The target was ArsD from Chloroflexota, annotated as a transcriptional repressor of the arsenical resistance operon. Its binding site combined a helical face with neighbouring loops, and the binder was a 120-residue nanobody.

Target sequence: MNNNRSVRIFMMPQQSSCCGPAVGQTEEEIQSLKSTIEKETGCQVAVSNLFNGGDLTDYPQIVRILNSFGTGALPIIALDGGVVSMGTPTPEQAVLAIKEKINQT

Starting binder: QVQLVESGGGLVQAGGSLRLSCAASGSILSIAIMGWYRQAPGKQREVVATSLFRGTPLYADSVKGRFTISRDNDKNTVDLQMNNLKPEDTADYYCRALVLLSPDKADWYWGQGTQVTVSS

Predicted starting complex, target first:
Amino acid sequence: MNNNRSVRIFMMPQQSSCCGPAVGQTEEEIQSLKSTIEKETGCQVAVSNLFNGGDLTDYPQIVRILNSFGTGALPIIALDGGVVSMGTPTPEQAVLAIKEKINQT
Amino acid sequence: QVQLVESGGGLVQAGGSLRLSCAASGSILSIAIMGWYRQAPGKQREVVATSLFRGTPLYADSVKGRFTISRDNDKNTVDLQMNNLKPEDTADYYCRALVLLSPDKADWYWGQGTQVTVSS
């Protein structure tokens, strides 16, 4: 049962702008990722919003990724603290990455 | 061992401008996030602007187009240029940073705050 496994999605919200390209992830995009992962893997899924100071102190690996790649690494998906996906996966790609990681020793 | 020190607050008339500055010092490997928060009397502290080490800054809707965050990664500083100030911008403004102290240790730090008062 995967309900004792913890998935965390690190993201920043997309900003509305009259004059520039959209940066970040829409609420709809993140909710689609979250609900699909919950449904297809049974994992508990939490979202850390980096705009309002999301919960990164337990995740120095994520902090190192952000220092190296910045917003280009987002969204970052971690299973039990280990990174399984960076960038913009489809929900299906995210599920596969999580399942593959669960099946490893 | 890590300190954030804000400066630049004060009293200004509505429509005026102020520039806040925050400097981080101490044992710092790198800083992933620097940002500004504010707290008006009787209100919850709210995020105003956030700057990742790389990437486009983020702003609260209430300040978009008026405030600009800028960051100098060589000096570990972050500034907030506040233009067209309104009385509702009156608050204590706090710098906050997520600091990588070592490859395996990160923590959040707050500054002590700087007061901004906008008179009508």

Residues are numbered sequentially along each chain, not by an antibody scheme. All structures and outcomes were computed rather than measured.

At the start, the binder's V47, T50 and L58 gathered around target F51 in the loops. On the helix, binder L98, L100 and A106 covered target V63, binder D104 formed a salt bridge with target R64, and binder S30 and F53 met target N67. Each design was built on the best so far, called the incumbent.

## Design 1: I33W+P57H+W108K

This variant was predicted to roughly preserve affinity, and the starting binder remained the incumbent. In CDR3, W108 had rested against target G53 and T57, whereas lysine only grazed T57. The new CDR1 tryptophan reached target G53, perhaps compensating, while binder position 57 stayed peripheral.

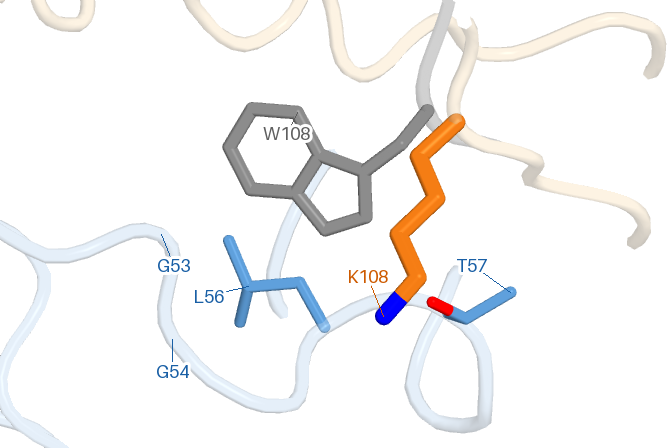
W108K near target G53, L56 and T57, with the old side chain gray, the new one orange and target residues blue. Dashes in these pictures mark polar contacts in a single prediction; a bond that most other predictions lack is treated as absent in the text.

## Design 2: T56L+Y59T

The computed change in binding was negligible, and neither mutation was kept. In CDR2, leucine 56 exchanged threonine's contact with target V23 for M12 and T71, while binder position 59 lost its backbone hydrogen bond to target Q15. Gains and losses may have cancelled.

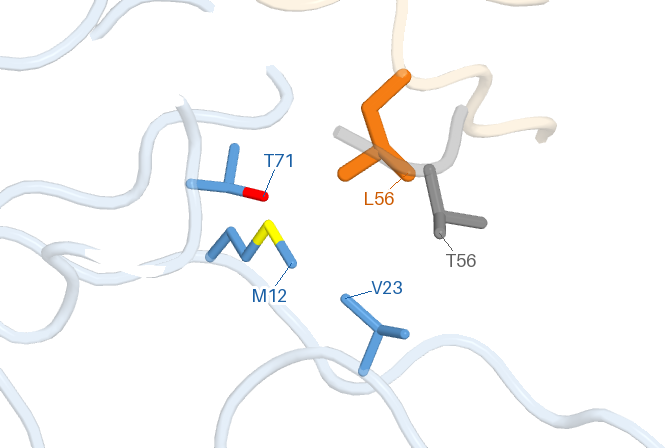
T56L with target M12, V23 and T71.

## Design 3: G55S+R96Y

With these mutations, binding was expected to fall far below the incumbent's, so both were dropped. Binder G55 had only brushed target T71, and R96 in CDR3 had skimmed target N52 and G53. The variant could not be placed reliably, leaving no contacts to explain the loss.

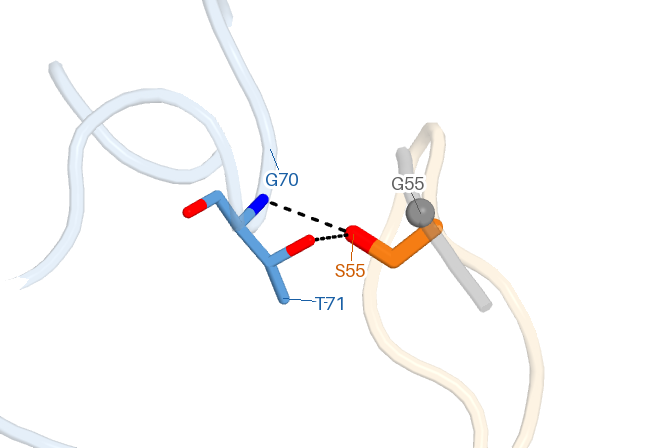
G55S beside target G70 and T71.

## Design 4: R54Y+Y59I

Predicted binding stayed about level, and the incumbent stood. Tyrosine 54 in CDR2 leaned on target S68, replacing hydrogen bonds to the backbone of target S68 and T71. Isoleucine 59 retained the bond to target Q15, which used the binder's backbone and so did not require tyrosine.

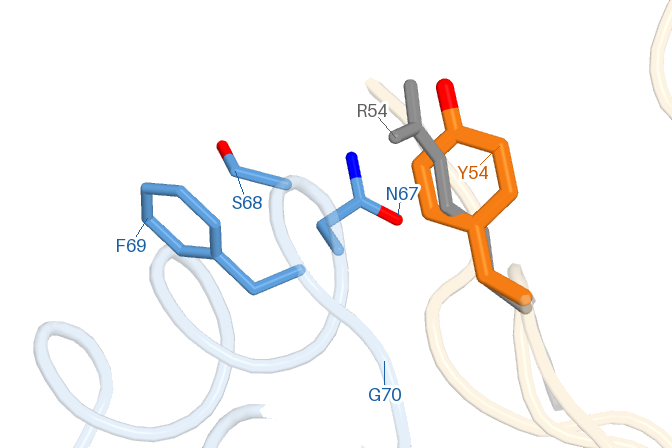
R54Y alongside target N67, S68, F69 and G70.

## Design 5: A32I+G55D

The pair appeared beneficial to modelled binding and became the incumbent. In CDR1, isoleucine reached target V63 and N67, which alanine had hardly touched. Aspartate 55 found no lasting partner, but nearby binder F53 shifted from target N67 to L66 and G70. Either mutation could have contributed.

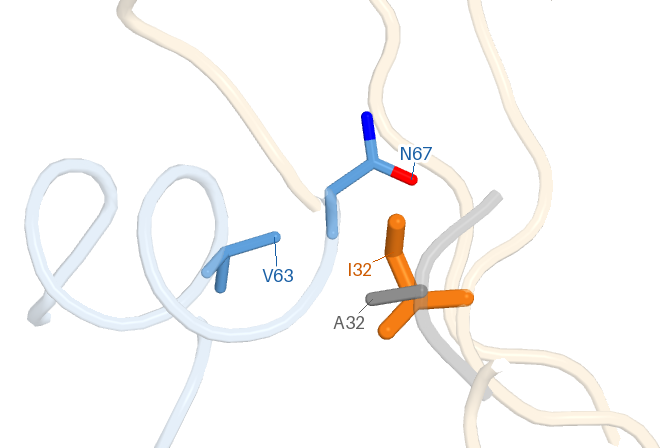
A32I facing target V63 and N67.

## Design 6: I32S+L100M

The predicted outcome for target engagement was an improvement, and both mutations were carried forward. Serine 32 traded isoleucine's packing for a hydrogen bond to target N67, as binder S30 lost its own. In CDR3, methionine settled against target V63, which L100 had by then only grazed. This plausibly gave the polar amide and the hydrophobic valine each a suitable partner.

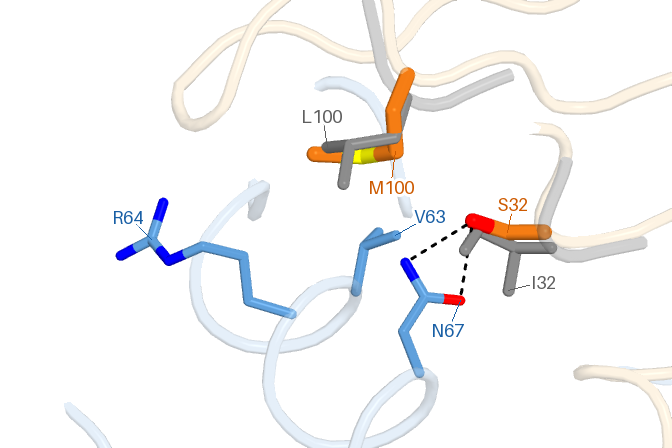
I32S+L100M with target V63, R64 and N67.

## Design 7: S30R+P57L+D107R

This variant was predicted to enhance affinity and became the incumbent. The long arginine at CDR1 position 30 lay against target N67, which serine had scarcely reached. Binder positions 57 and 107 remained marginal to target Q15 and T57, respectively. Although R30 made the only new contact, its effect was not isolated.

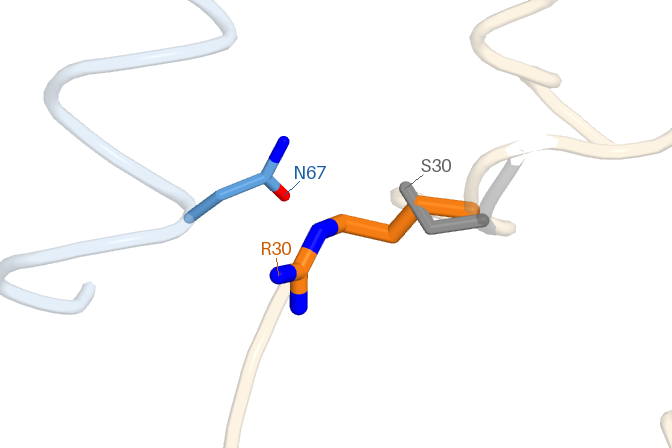
S30R next to target N67.

## Design 8: F53W+Y59H

The computed change in binding was a large decrease, and the pair was discarded. Tryptophan 53 reached target L50 and hydrogen-bonded to N67, but gave up phenylalanine's contact with V63. Backbone hydrogen bonds from binder positions 59 and 103 to target Q15 and R64 also disappeared, suggesting a disturbance across the interface.

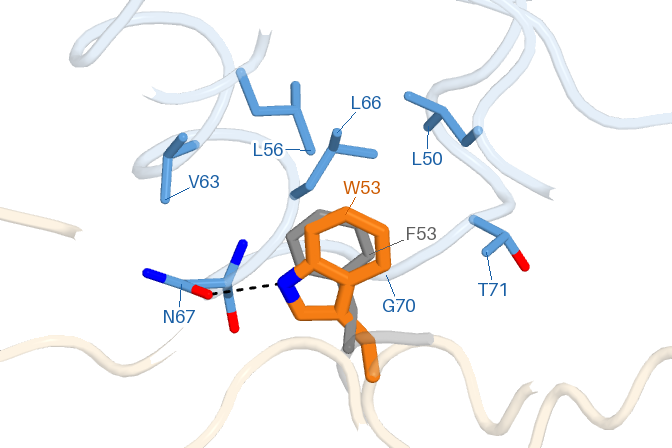
F53W among target L50, V63, L66 and N67.

## Design 9: F53L+L58W

Once these mutations were made, binding was expected to decrease, so the incumbent stayed. Leucine 53 kept target N67 but lost V63 and L66. Tryptophan 58 retained leucine's partners and added a hydrogen bond to the backbone of target P13. That bond may not have repaid the lost hydrophobic cover on the helix.

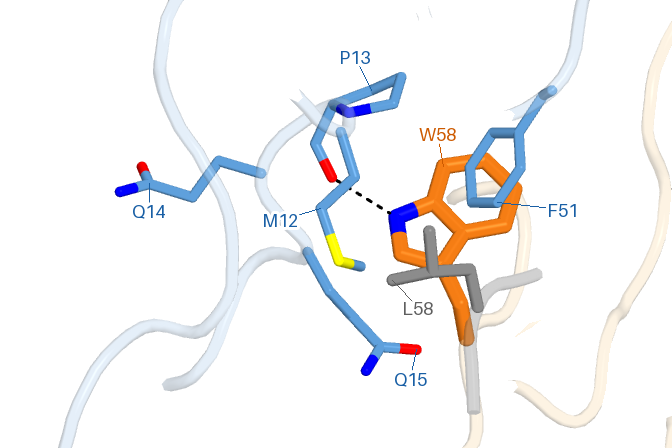
L58W against target M12, P13, Q15 and F51.

## Design 10: T56L+L58M

Relative to the incumbent, predicted binding deteriorated sharply, and neither mutation survived. Leucine 56 lacked the hydroxyl with which threonine by now could bond to target T71, and both methionine 58 and binder L52 lost target M12. T56L had been tolerated in design 2, possibly because that hydrogen bond had not yet formed.

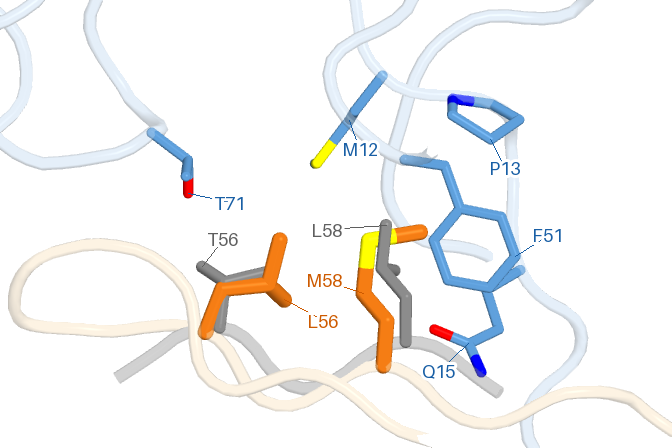
T56L+L58M with target M12, P13, Q15, F51 and T71.

## Design 11: S32H+L52S

The pair appeared highly detrimental to modelled binding and was set aside. Binder S32 had bonded to target N67, and L52 in CDR2 had nestled against target M12 and L50. No dependable arrangement emerged for the variant, so the cost of putting serine against that hydrophobic patch remained a conjecture.

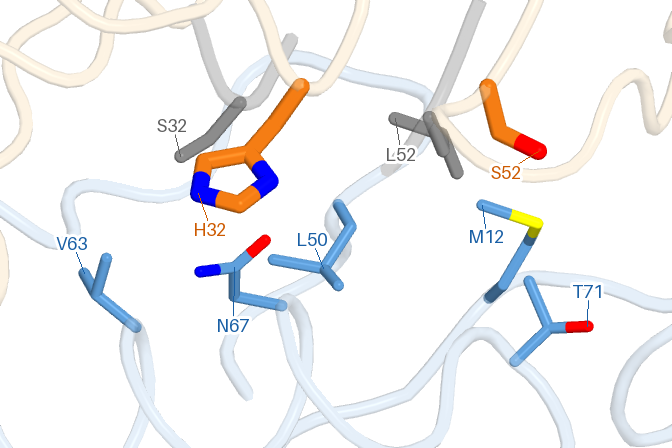
S32H+L52S near target M12, L50, V63 and N67.

## Design 12: T56H+L58A

The predicted outcome for engagement was a loss, leaving the incumbent in place. Histidine 56 extended to target Q15 and V23 but forfeited the hydrogen bond to T71. The short alanine at binder position 58 no longer reached target M12 or P13. Either loss could have outweighed histidine's wider reach.

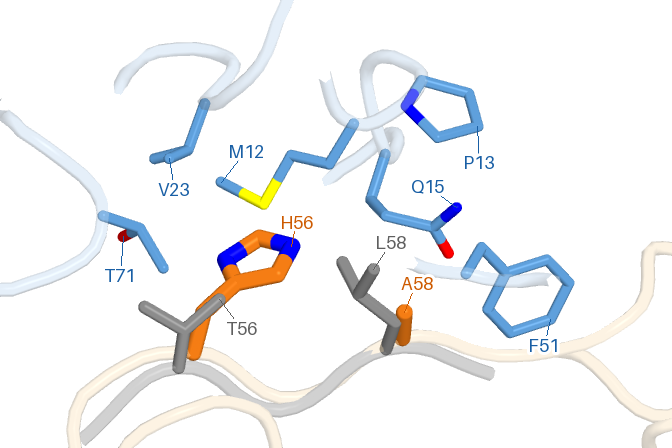
T56H+L58A among target M12, P13, Q15, V23 and T71.

## Design 13: L58T+R96F

This variant was predicted to lower affinity greatly and was rejected. Threonine 58 kept only target Q15, and phenylalanine 96 made no persistent contact. Target F51 lost binder positions 47, 50 and 58 while gaining L52, so disrupted packing around its ring was a plausible cause.

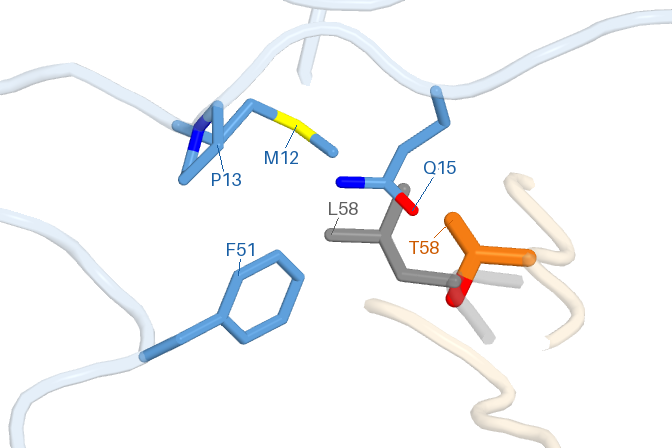
L58T beside target M12, P13, Q15 and F51.

## Design 14: R54G+K105D

The computed change in binding was an increase, making this the incumbent. Glycine gave up arginine's contacts with target S68, F69 and G70, yet neighbouring binder D55 gained hydrogen bonds to the backbone and side chain of target T71, which binder F53 also reached. Glycine's flexibility may have let CDR2 settle differently. Position 105 in CDR3 had no stable contact before or after, though its charge reversal might have mattered.

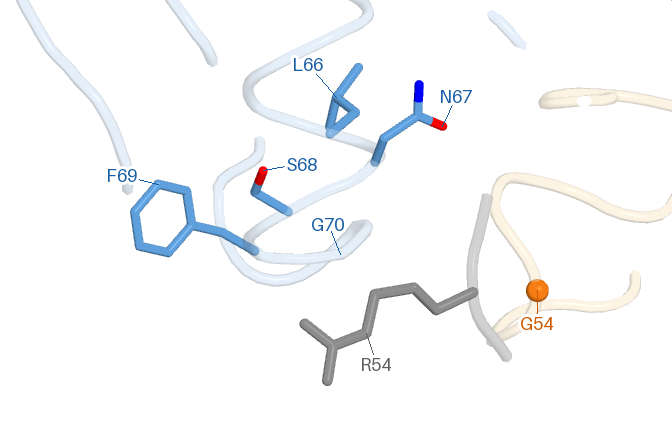
R54G along target L66 through G70.

## Design 15: F53E+R96Y

With this pair, binding was expected to drop steeply, and the incumbent was retained. Binder F53 had touched target V63, L66, N67 and T71, where burying a charge would probably be costly. However, the variant's placement was uncertain, as in design 3, which also contained R96Y, so either mutation could have been responsible.

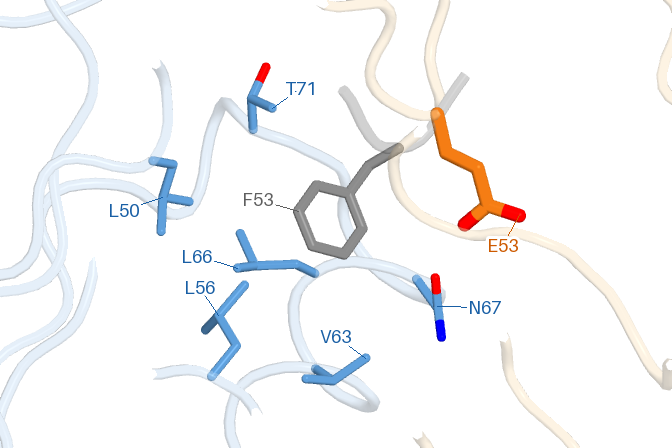
F53E laid onto the earlier design's pose, near target V63, L66, N67 and T71.

## Design 16: L52W+D55N

Against the incumbent, predicted binding deteriorated greatly, and both mutations were dropped. Tryptophan 52 exchanged target M12 for F51, while binder T50 lost target F51 and binder F53 lost target V63 and T71. Neutral asparagine 55 kept the bond to the backbone of target T71 but not to its side chain.

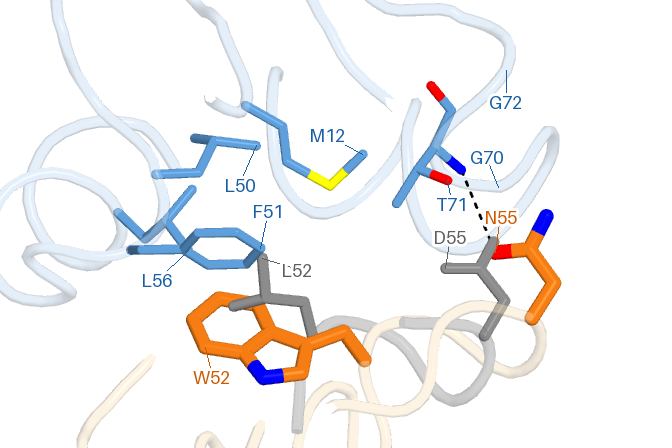
L52W+D55N with target M12, L50, F51, G70 and T71.

## Design 17: T56D+L58I

The pair appeared strongly detrimental to computed binding and was not kept. Isoleucine 58 preserved leucine's contacts and added target M12. Aspartate 56 left that methionine and still bonded to target T71, but binder D55 lost both of its bonds there. The adjacent carboxylates may have repelled each other.

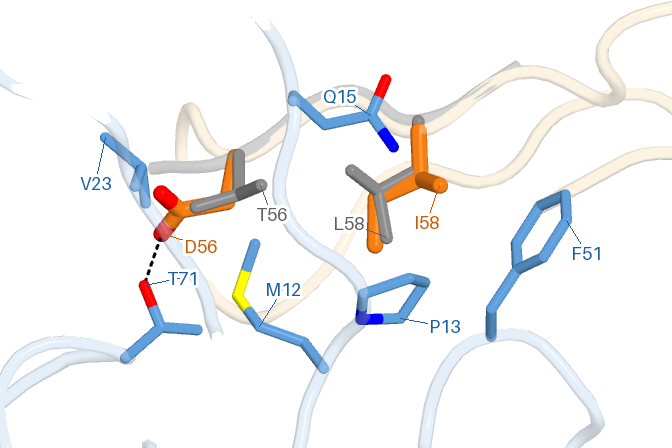
T56D+L58I near target M12, P13, Q15, F51 and T71.

## Design 18: L52W+D104E

The modelled outcome for engagement was a large loss, and the incumbent held. Glutamate 104 in CDR3 maintained the salt bridge to target R64. Tryptophan 52 again swapped target M12 for F51, and binder T50 and F53 again lost target F51 and V63, respectively. This echo of design 16 suggested that tryptophan crowded its neighbours.

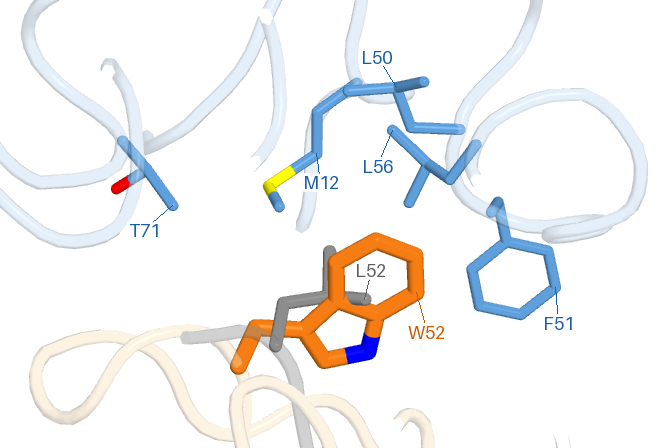
L52W among target M12, L50, F51 and L56.

## Design 19: S32R+T56S

This variant was predicted to lower affinity and was not adopted. Arginine 32 and serine 56 preserved the hydrogen bonds to target N67 and T71, respectively. However, binder R30 lost its packing against target N67, and binder F53 and L98 left target V63, perhaps displaced by the bulkier arginine.

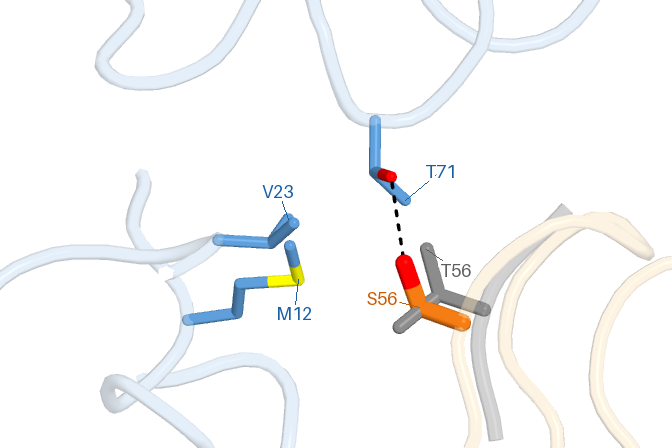
T56S beside target M12, V23 and T71.

## The resulting binder

Design 14 was the best overall, with far better predicted binding than the start and a confidently modelled interface. It carried S30R+A32S+R54G+G55D+P57L+L100M+K105D+D107R.

Final binder: QVQLVESGGGLVQAGGSLRLSCAASGSILRISIMGWYRQAPGKQREVVATSLFGDTLLYADSVKGRFTISRDNDKNTVDLQMNNLKPEDTADYYCRALVMLSPDDARWYWGQGTQVTVSS

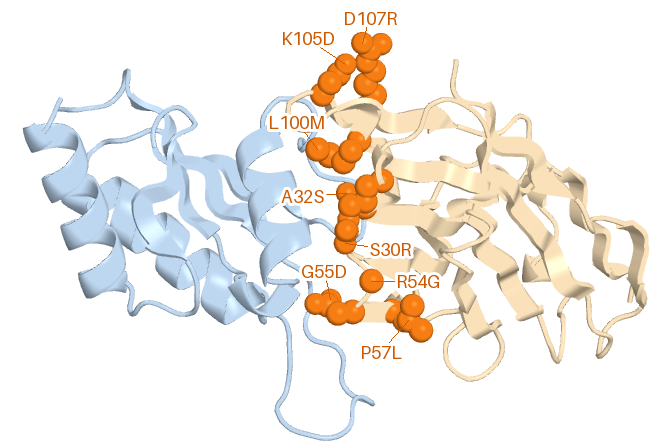
The final complex, with the target pale blue, the binder pale orange and side chains that differ from the start as orange spheres.

Because mutations always came in groups, preferences at single positions remained inferences. Against the target's loops, the predictions favored medium-sized hydrophobic side chains: binder L52 on target M12 and L50, and binder L58 on target P13, Q15 and F51, with binder V47 and T50 also enclosing that ring. On the helix, they favored binder F53 across target V63 and L66, supported at V63 by binder L98 and M100.

Around this core, the favored polar partners were binder R30 and a small S32 for target N67, and binder D55 and T56, following a flexible G54, for target T71. An acidic residue at binder position 104 paired with target R64.

The predictions argued against much larger or smaller residues at binder position 52, replacing F53 or L58, bulky polar residues at 32, and a second acid beside D55. Aromatic replacements of binder R96 also accompanied large predicted losses every time, even though that arginine hardly met the target.